# Minibinder interface review: a DUF2726 domain

The target was a DUF2726 domain-containing protein from Pseudomonadota.

Target sequence: MSRIRFETQPLLNKSEFQVLVIIAKVARDLNAGFRVMAQTSLGEILRPKPGIWETGDDDLAYRSINSKRADFVIVDRLGIAALVVEYQGHGHYQGNAALRDAVKREALTSAGVTMLEVPARYNWDGVAGEAKRILLRHGDRTDGMVRISEKR

Starting binder: PEDPAFGIFVAFFRSRNPEARRALIELLERYARYLSPDRKKRVWRIIKSLRNGDDPLKILARLDALWDGSSREQRRLFDRLAKPLIKLLKRGD

Predicted structure:
Amino acid sequence: MSRIRFETQPLLNKSEFQVLVIIAKVARDLNAGFRVMAQTSLGEILRPKPGIWETGDDDLAYRSINSKRADFVIVDRLGIAALVVEYQGHGHYQGNAALRDAVKREALTSAGVTMLEVPARYNWDGVAGEAKRILLRHGDRTDGMVRISEKR
Amino acid sequence: PEDPAFGIFVAFFRSRNPEARRALIELLERYARYLSPDRKKRVWRIIKSLRNGDDPLKILARLDALWDGSSREQRRLFDRLAKPLIKLLKRGD
């Protein structure tokens, strides 16, 4: 009778799951090796760039991004983040929501990773179209990798 | 309703607006008056970074760490102090 047990719970609510369905279909249809990951810490896909941080600031920056989670990350065939998708459903009220959002935006912008924000009311085709456009641009950049060091 | 503190952060990092930077510095200066010596020191380090124009992510990471260590009362005070400053920023000046 008194057994300690765990039970499963849904990873995503219904609205979030629909976003997953959209972006997973886009990734699949492009047939370019894209994979969709949910509920991913930014610390798994980004790191402080070596050599540009003062002592201790890199650790502080890493802890900051590692405590932030992306709703969805699409990685390319090399495992490099190509797109982050954030669902802006209601009920995301935490005392530091604006600060958490600012950290995410600044970190992703600094790394050159596009952040697609999906509003609570969204158009399926609109989301799919934007995701496709971004992923196609990422594919073009990785095909031209010899020029990355020239762009900074 | 919106969290008053984040309005200033959003304004600063979206626009790189000198008025938003000054508002955040003023907010932090007022907030520091209520803090222990150790926490006051951390806030002044952030203020110096803002004035120096340091990397926004460095500033944000320091703010994030400060916020994580804040009591619920300190967070409420921060929000209360931020409210009039956010109102000024929304006027576009």
């Amino acid at each position: 009778m008194s057994r300690i047990r765990f039970e499963t719970q849904p990873l995503l609510n219904k609205s979030e799951f629909q976003v997953l369905v959209i972006i997973a279909k886009v990734a699949r249809d492009l047939n370019a090796g894209f994979r969709v990951m949910a509920q991913t810490s930014l610390g798994e896909i980004l790191r402080p760039k070596p050599g540009i941080w003062e002592t201790g600031d890199d650790d502080l920056a890493y802890r900051s991004i590692n405590s932030k989670r992306a709703d969805f990350v699409i990685v390319d065939r090399l495992g490099i983040a190509a797109l982050v998708v954030e669902y802006q459903g209601h009920g995301h009220y935490q005392g530091n929501a604006a600060l958490r959002d600012a950290v995410k935006r600044e970190a992703l912008t600094s790394a050159g990773v596009t952040m697609l924000e999906v509003p609570a009311r969204y158009n399926w085709d609109g989301v799919a179209g934007e995701a496709k456009r971004i992923l196609l641009r990422h594919g073009d950049r990785t095909d031209g990798m010899v020029r990355i060091s020239e762009k900074r | 309703p919106e969290d008053p503190a984040f309005g200033i952060f959003v304004a600063f990092f979206r626009s790189r607006n000198p008025e938003a930077r000054r508002a955040l510095i003023e907010l932090l200066e007022r907030y520091a008056r209520y803090l222990s010596p150790d926490r006051k020191k951390r806030v002044w380090r952030i203020i110096k970074s803002l004035r120096n124009g340091d990397d926004p992510l460095k500033i944000l990471a320091r703010l994030d760490a400060l916020w994580d260590g804040s009591s619920r009362e300190q967070r409420r005070l921060f929000d209360r102090l931020a409210k009039p400053l956010i109102k000024l920023l929304k006027r576009g000046d």

All structures and binding effects described here were computed, not measured.

## Helix 4 and the N-terminal loop

The first mutant was D64S+A65W, in binder helix 4. D64 had hydrogen-bonded to target S64 and formed a salt bridge with target K68, while A65 grazed target L60. The pair was predicted to weaken the interaction severely, and no reliable complex emerged. Serine cannot form that salt bridge, and tryptophan may have crowded the interface.

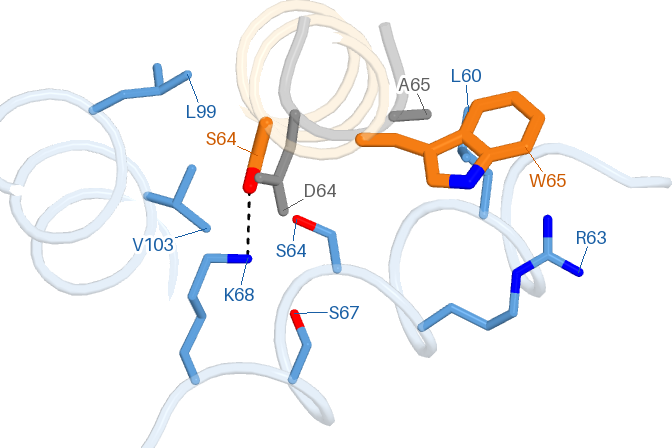
D64S+A65W near target L60, S64 and K68, with old side chains gray, new ones orange and target residues blue. These views use one predicted model apiece and draw its polar contacts as dashes; the text counts only contacts that most of the models share.

E2M+D68N changed a position in the N-terminal loop and another in helix 4, neither in regular contact with the target. The outcome was a predicted gain in binding, and both mutations were carried forward. M2 lay against target Y93, binder D3 made a backbone hydrogen bond to that tyrosine, and binder D3 and F6 reached target Q94. N68 remained unengaged, so the hydrophobic methionine was the likelier contributor, though it was not tested alone.

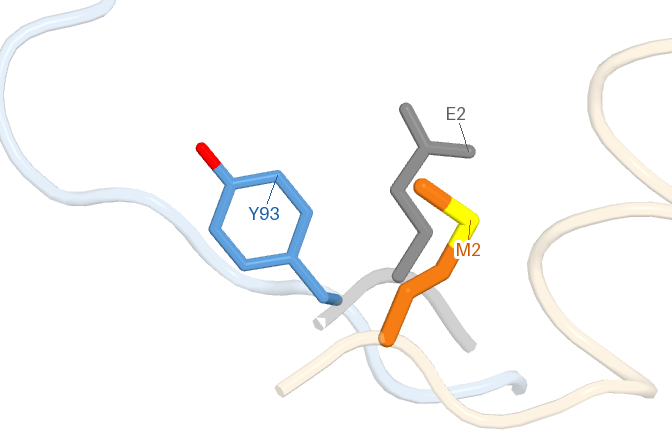
E2M beside target Y93.

L60Y+A61S altered helix 4 where binder L60 had rested on target A102, V103 and E106, and binder A61 on target L60. Predicted binding fell far below the best design so far, with no dependable placement. Tyrosine may have been too large for the leucine's site, while serine put a polar group against a hydrophobic partner.

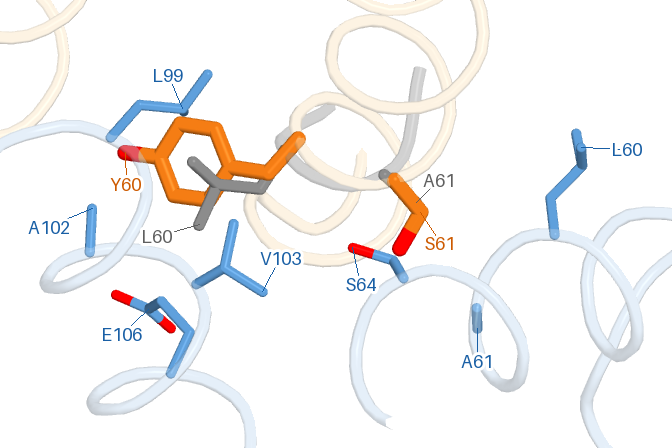
L60Y+A61S among target L60, A102, V103 and E106.

M2T+D64S replaced the methionine on target Y93 and the aspartate touching target S64, K68 and V103. When these were applied, computed binding went down sharply and the binder's position became uncertain. Both mutants containing D64S had now behaved this way, implicating the lost carboxylate.

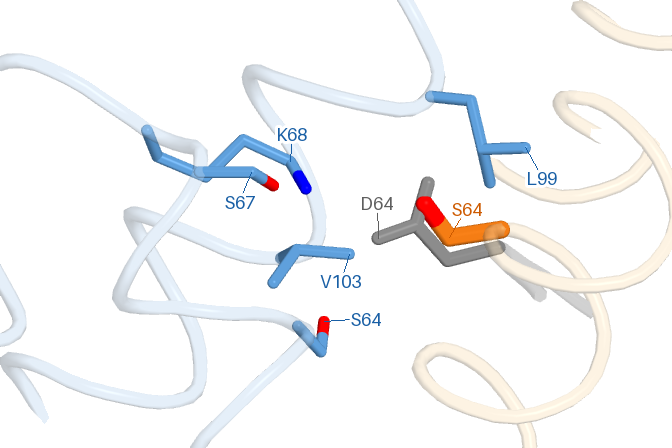
D64S with target S64, K68 and V103.

## Helix 1 and the neighboring contacts

In F6L+L57Q, helix 1's F6 had touched target Y93, Q94 and A98, and helix 4's L57 had touched target W53, E106 and A107. The mutant greatly underperformed the best design so far in predicted binding. L6 only skimmed the target around G95 to L99, and binder D3 lost its hold. Q57 kept the same neighbors, but its amide probably suited the tryptophan and alanine less well.

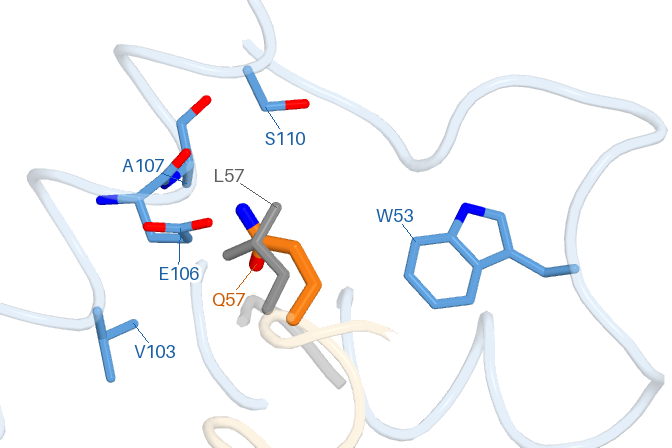
L57Q with target W53, E106 and A107.

F13W+L63F enlarged helix 1's F13, which had met target A102, and helix 4's L63, which had met target L99. The change weakened the modelled interaction greatly. F63 still reached target L99, but W13 had no lasting contact, and the binder's N-terminal loop left target Y93 and Q94. The larger indole may not have fitted where phenylalanine had.

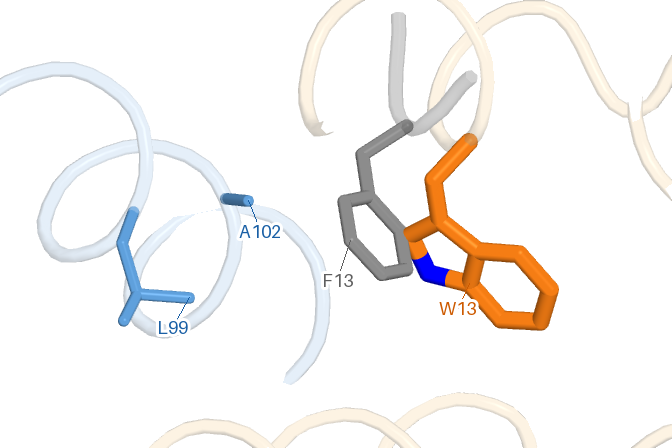
F13W near target L99 and A102.

F6V+F13V shrank the helix 1 rings that had covered target Y93, Q94, A98 and A102. The outcome was a large predicted loss of binding. V6 found target L99, but V13 lost touch with the target, and the binder's loop contacts with target Y93 and Q94 disappeared. Valine at 13 was plausibly too short to reach target A102.

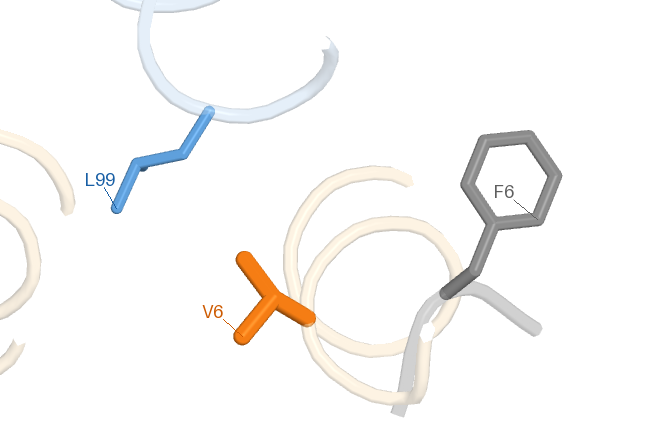
F6V near target L99, with the old binder overlaid on the new pose.

D3G+R14M removed the loop aspartate that had engaged target Y93 and Q94, and a helix 1 arginine that had paired with target E117 while lying close to the like-charged target R105. Predicted binding was much reduced. M14 settled against target A102 and E106, while G3 only brushed target Y93 and G95. Glycine's flexibility may have loosened the loop, and methionine gave up the salt bridge.

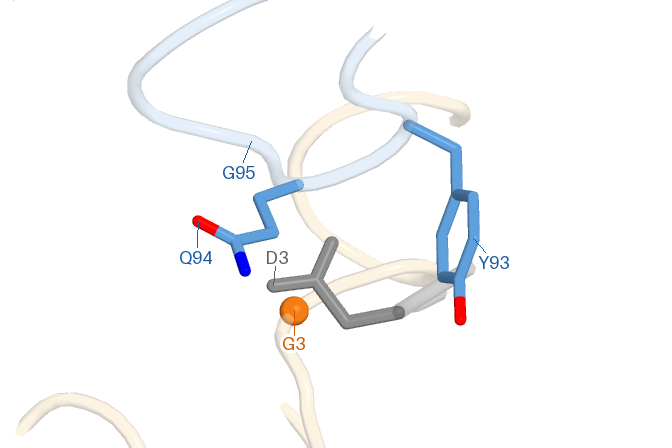
D3G with target Y93, Q94 and G95.

F6L+A61V changed the ring on target Y93, Q94 and A98 and the alanine on target L60. With these applied, computed binding stayed about flat, and neither was kept. L6 met target G95, V61 spread across target W53, L60 and A61, and binder R45 and R62 gained salt bridges to target D57 and E54, respectively. Those gains may have offset the lost loop contacts. Leucine at 6 was tolerated here, casting suspicion on L57Q in the earlier mutant.

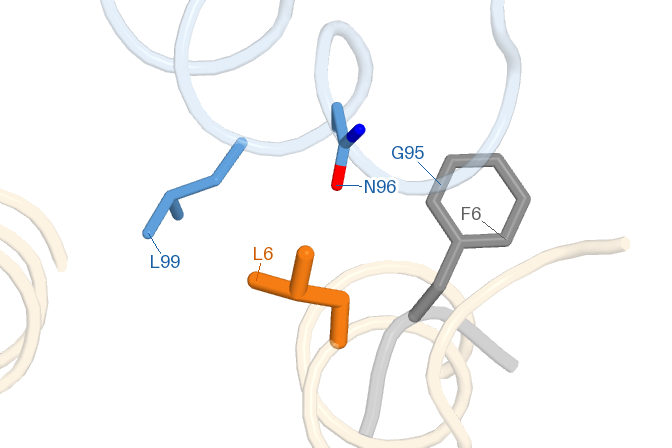
F6L near target G95, N96 and L99, with the old binder overlaid on the new pose.

D3E+P56L lengthened the aspartate at target Y93 and Q94 and replaced the helix 4 proline against target E106. This mutant underperformed the best design so far in predicted binding. L56 kept the proline's contact, but E3 shifted to target G95 without the backbone hydrogen bond. Either a rearranged loop or the loss of proline's rigidity could have been responsible.

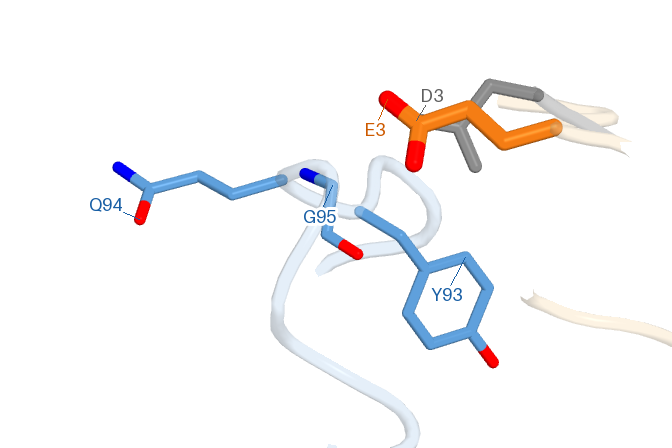
D3E with target Y93, Q94 and G95.

## The hydrophobic and charged contacts of helix 4

P1L+L57K changed the first residue, which had grazed target Y93, and the leucine against target W53, E106 and A107. The pair severely weakened the predicted interaction, leaving no trustworthy arrangement. Together with L57Q, this suggested that position 57 needed a hydrophobic side chain, despite the nearby target glutamate.

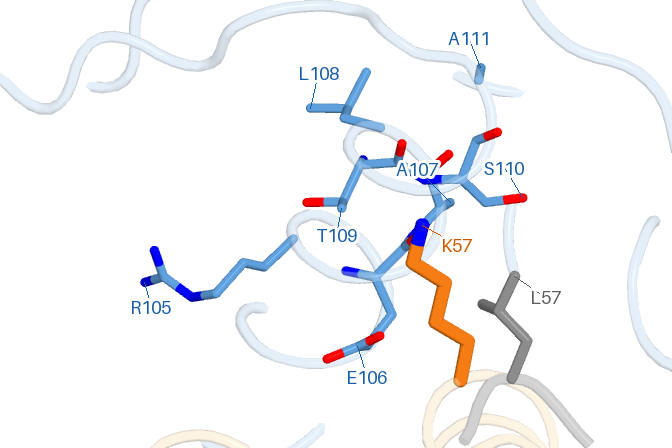
L57K near target E106, A107 and S110, with the mutant overlaid on the earlier design's pose.

R14Y+D64H replaced the binder's salt-bridge partners for target E117 and K68, respectively. The outcome was a heavy loss of computed binding, and the complex could not be modelled with confidence. Neither ring supplied the original charge, a plausible cause at either site.

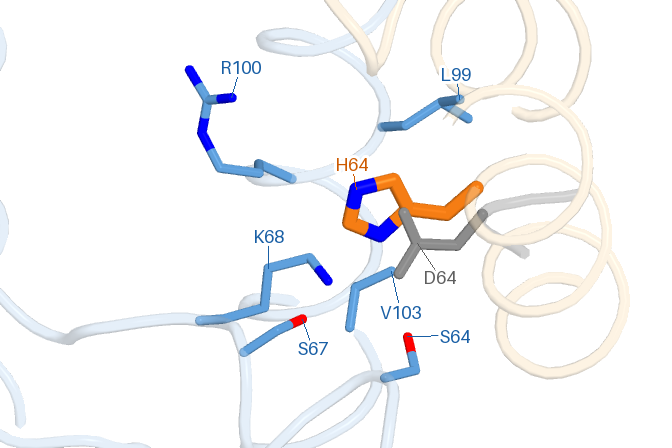
D64H near target S64, K68 and V103, with the mutant overlaid on the earlier design's pose.

M2L+R62I exchanged the methionine on target Y93 and the helix 4 arginine paired with target D57. Predicted binding dropped steeply. L2 made no consistent contact, binder D3 let go, and I62 leaned on target L60. Binder R45 took over the bridge to target D57, but apparently could not make up for the changes.

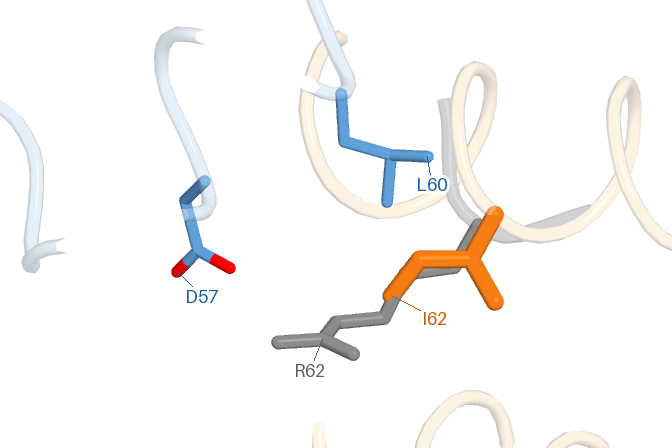
R62I with target D57 and L60.

F6V+A61M revisited the ring on target Y93, Q94 and A98 and the alanine on target L60. With these applied, modelled binding went up, and both mutations were carried forward. V6 sat against target N96, A98 and L99, and M61 reached target W53 and A61. The binder's loop shifted, putting M2 on target A98 and D3's backbone hydrogen bond on target G95. Methionine's reach probably suited the hydrophobic patch, although neither mutation was isolated. The result also pointed to F13V as the liability in F6V+F13V.

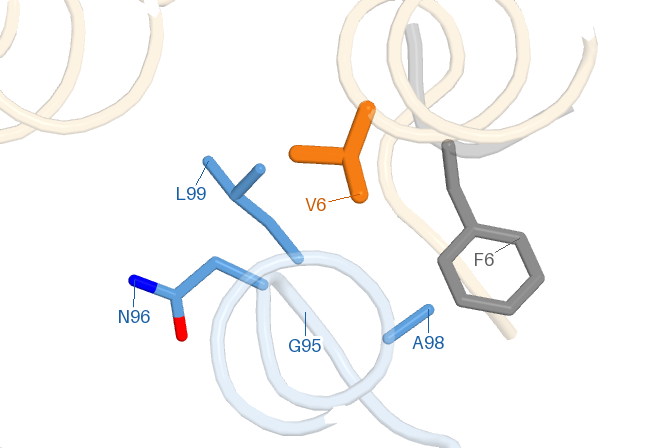
F6V with target G95, N96, A98 and L99, with the old binder overlaid on the new pose.

L63F+W67Y changed helix 4's L63, by then without a regular target contact, and W67, which had covered target N96 and L99. Predicted binding roughly matched the best design so far, and the pair was not kept. F63 touched target L99, Y67 preserved the tryptophan's contacts, and binder N68 hydrogen-bonded to target N96. This surface seemed to accept either aromatic at 67, and the tolerance of L63F made F13W the likelier problem in their shared mutant.

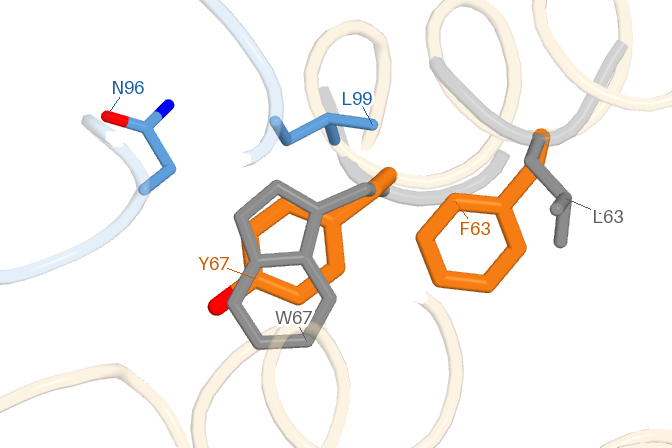
L63F+W67Y with target N96 and L99.

D64E+A65E lengthened the aspartate at target S64, K68 and V103 and charged the alanine on target L60. The pair weakened the predicted interaction. E64 kept the bridge to target K68 but lost the hydrogen bond to target S64, and binder D3 left target G95. E65 gained a bridge to target R63, yet the net loss suggested that aspartate's shorter reach mattered as well as its charge.

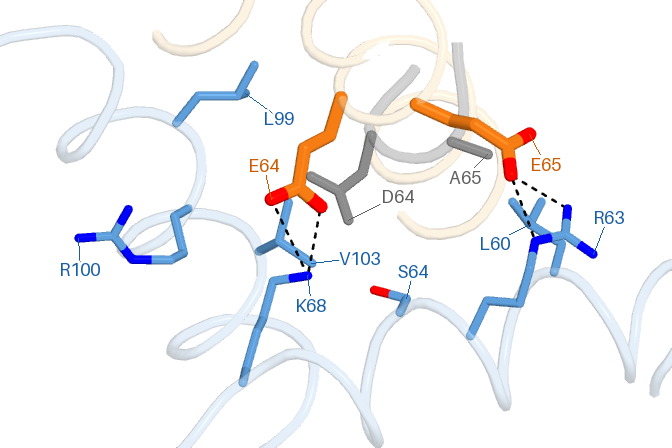
D64E+A65E with target L60, R63, S64 and K68.

## What this target wants

The best design overall carried E2M+F6V+A61M+D68N. It was predicted to bind far better than the starting binder, with a confidently modelled interface.

Final binder: PMDPAVGIFVAFFRSRNPEARRALIELLERYARYLSPDRKKRVWRIIKSLRNGDDPLKILMRLDALWNGSSREQRRLFDRLAKPLIKLLKRGD

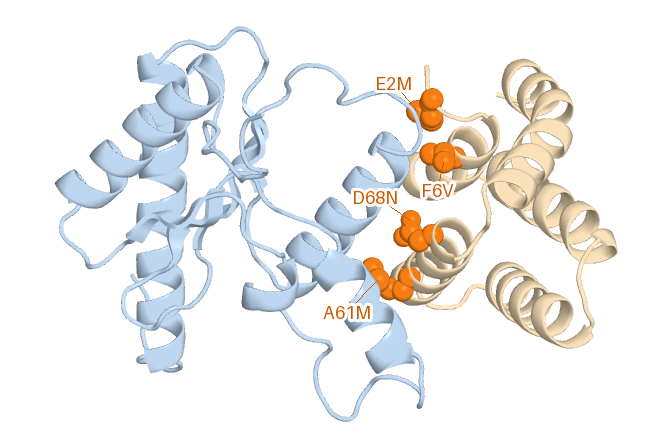
The final complex, target pale blue and binder pale orange, with side chains that differ from the start as orange spheres.

The predictions favored a hydrophobic face on binder helix 4: leucine at 57 against target W53, leucine at 60 against target A102 and V103, methionine at 61 against target W53 and A61, and an aromatic at 67 over target N96 and L99. Around it, they favored aspartate at 64 for target S64 and K68, and basic residues at 58, 62 and 16 facing target E54, D57 and E106. Near the binder's N-terminus, M2, D3 and a compact V6 fitted the target from G95 to L99.

Mutations were always tested in pairs, so individual preferences remained inferences. The predictions argued against replacing binder D64, F13 or R14, putting polar side chains at 57, enlarging 60 to tyrosine, or stripping the charge from 62.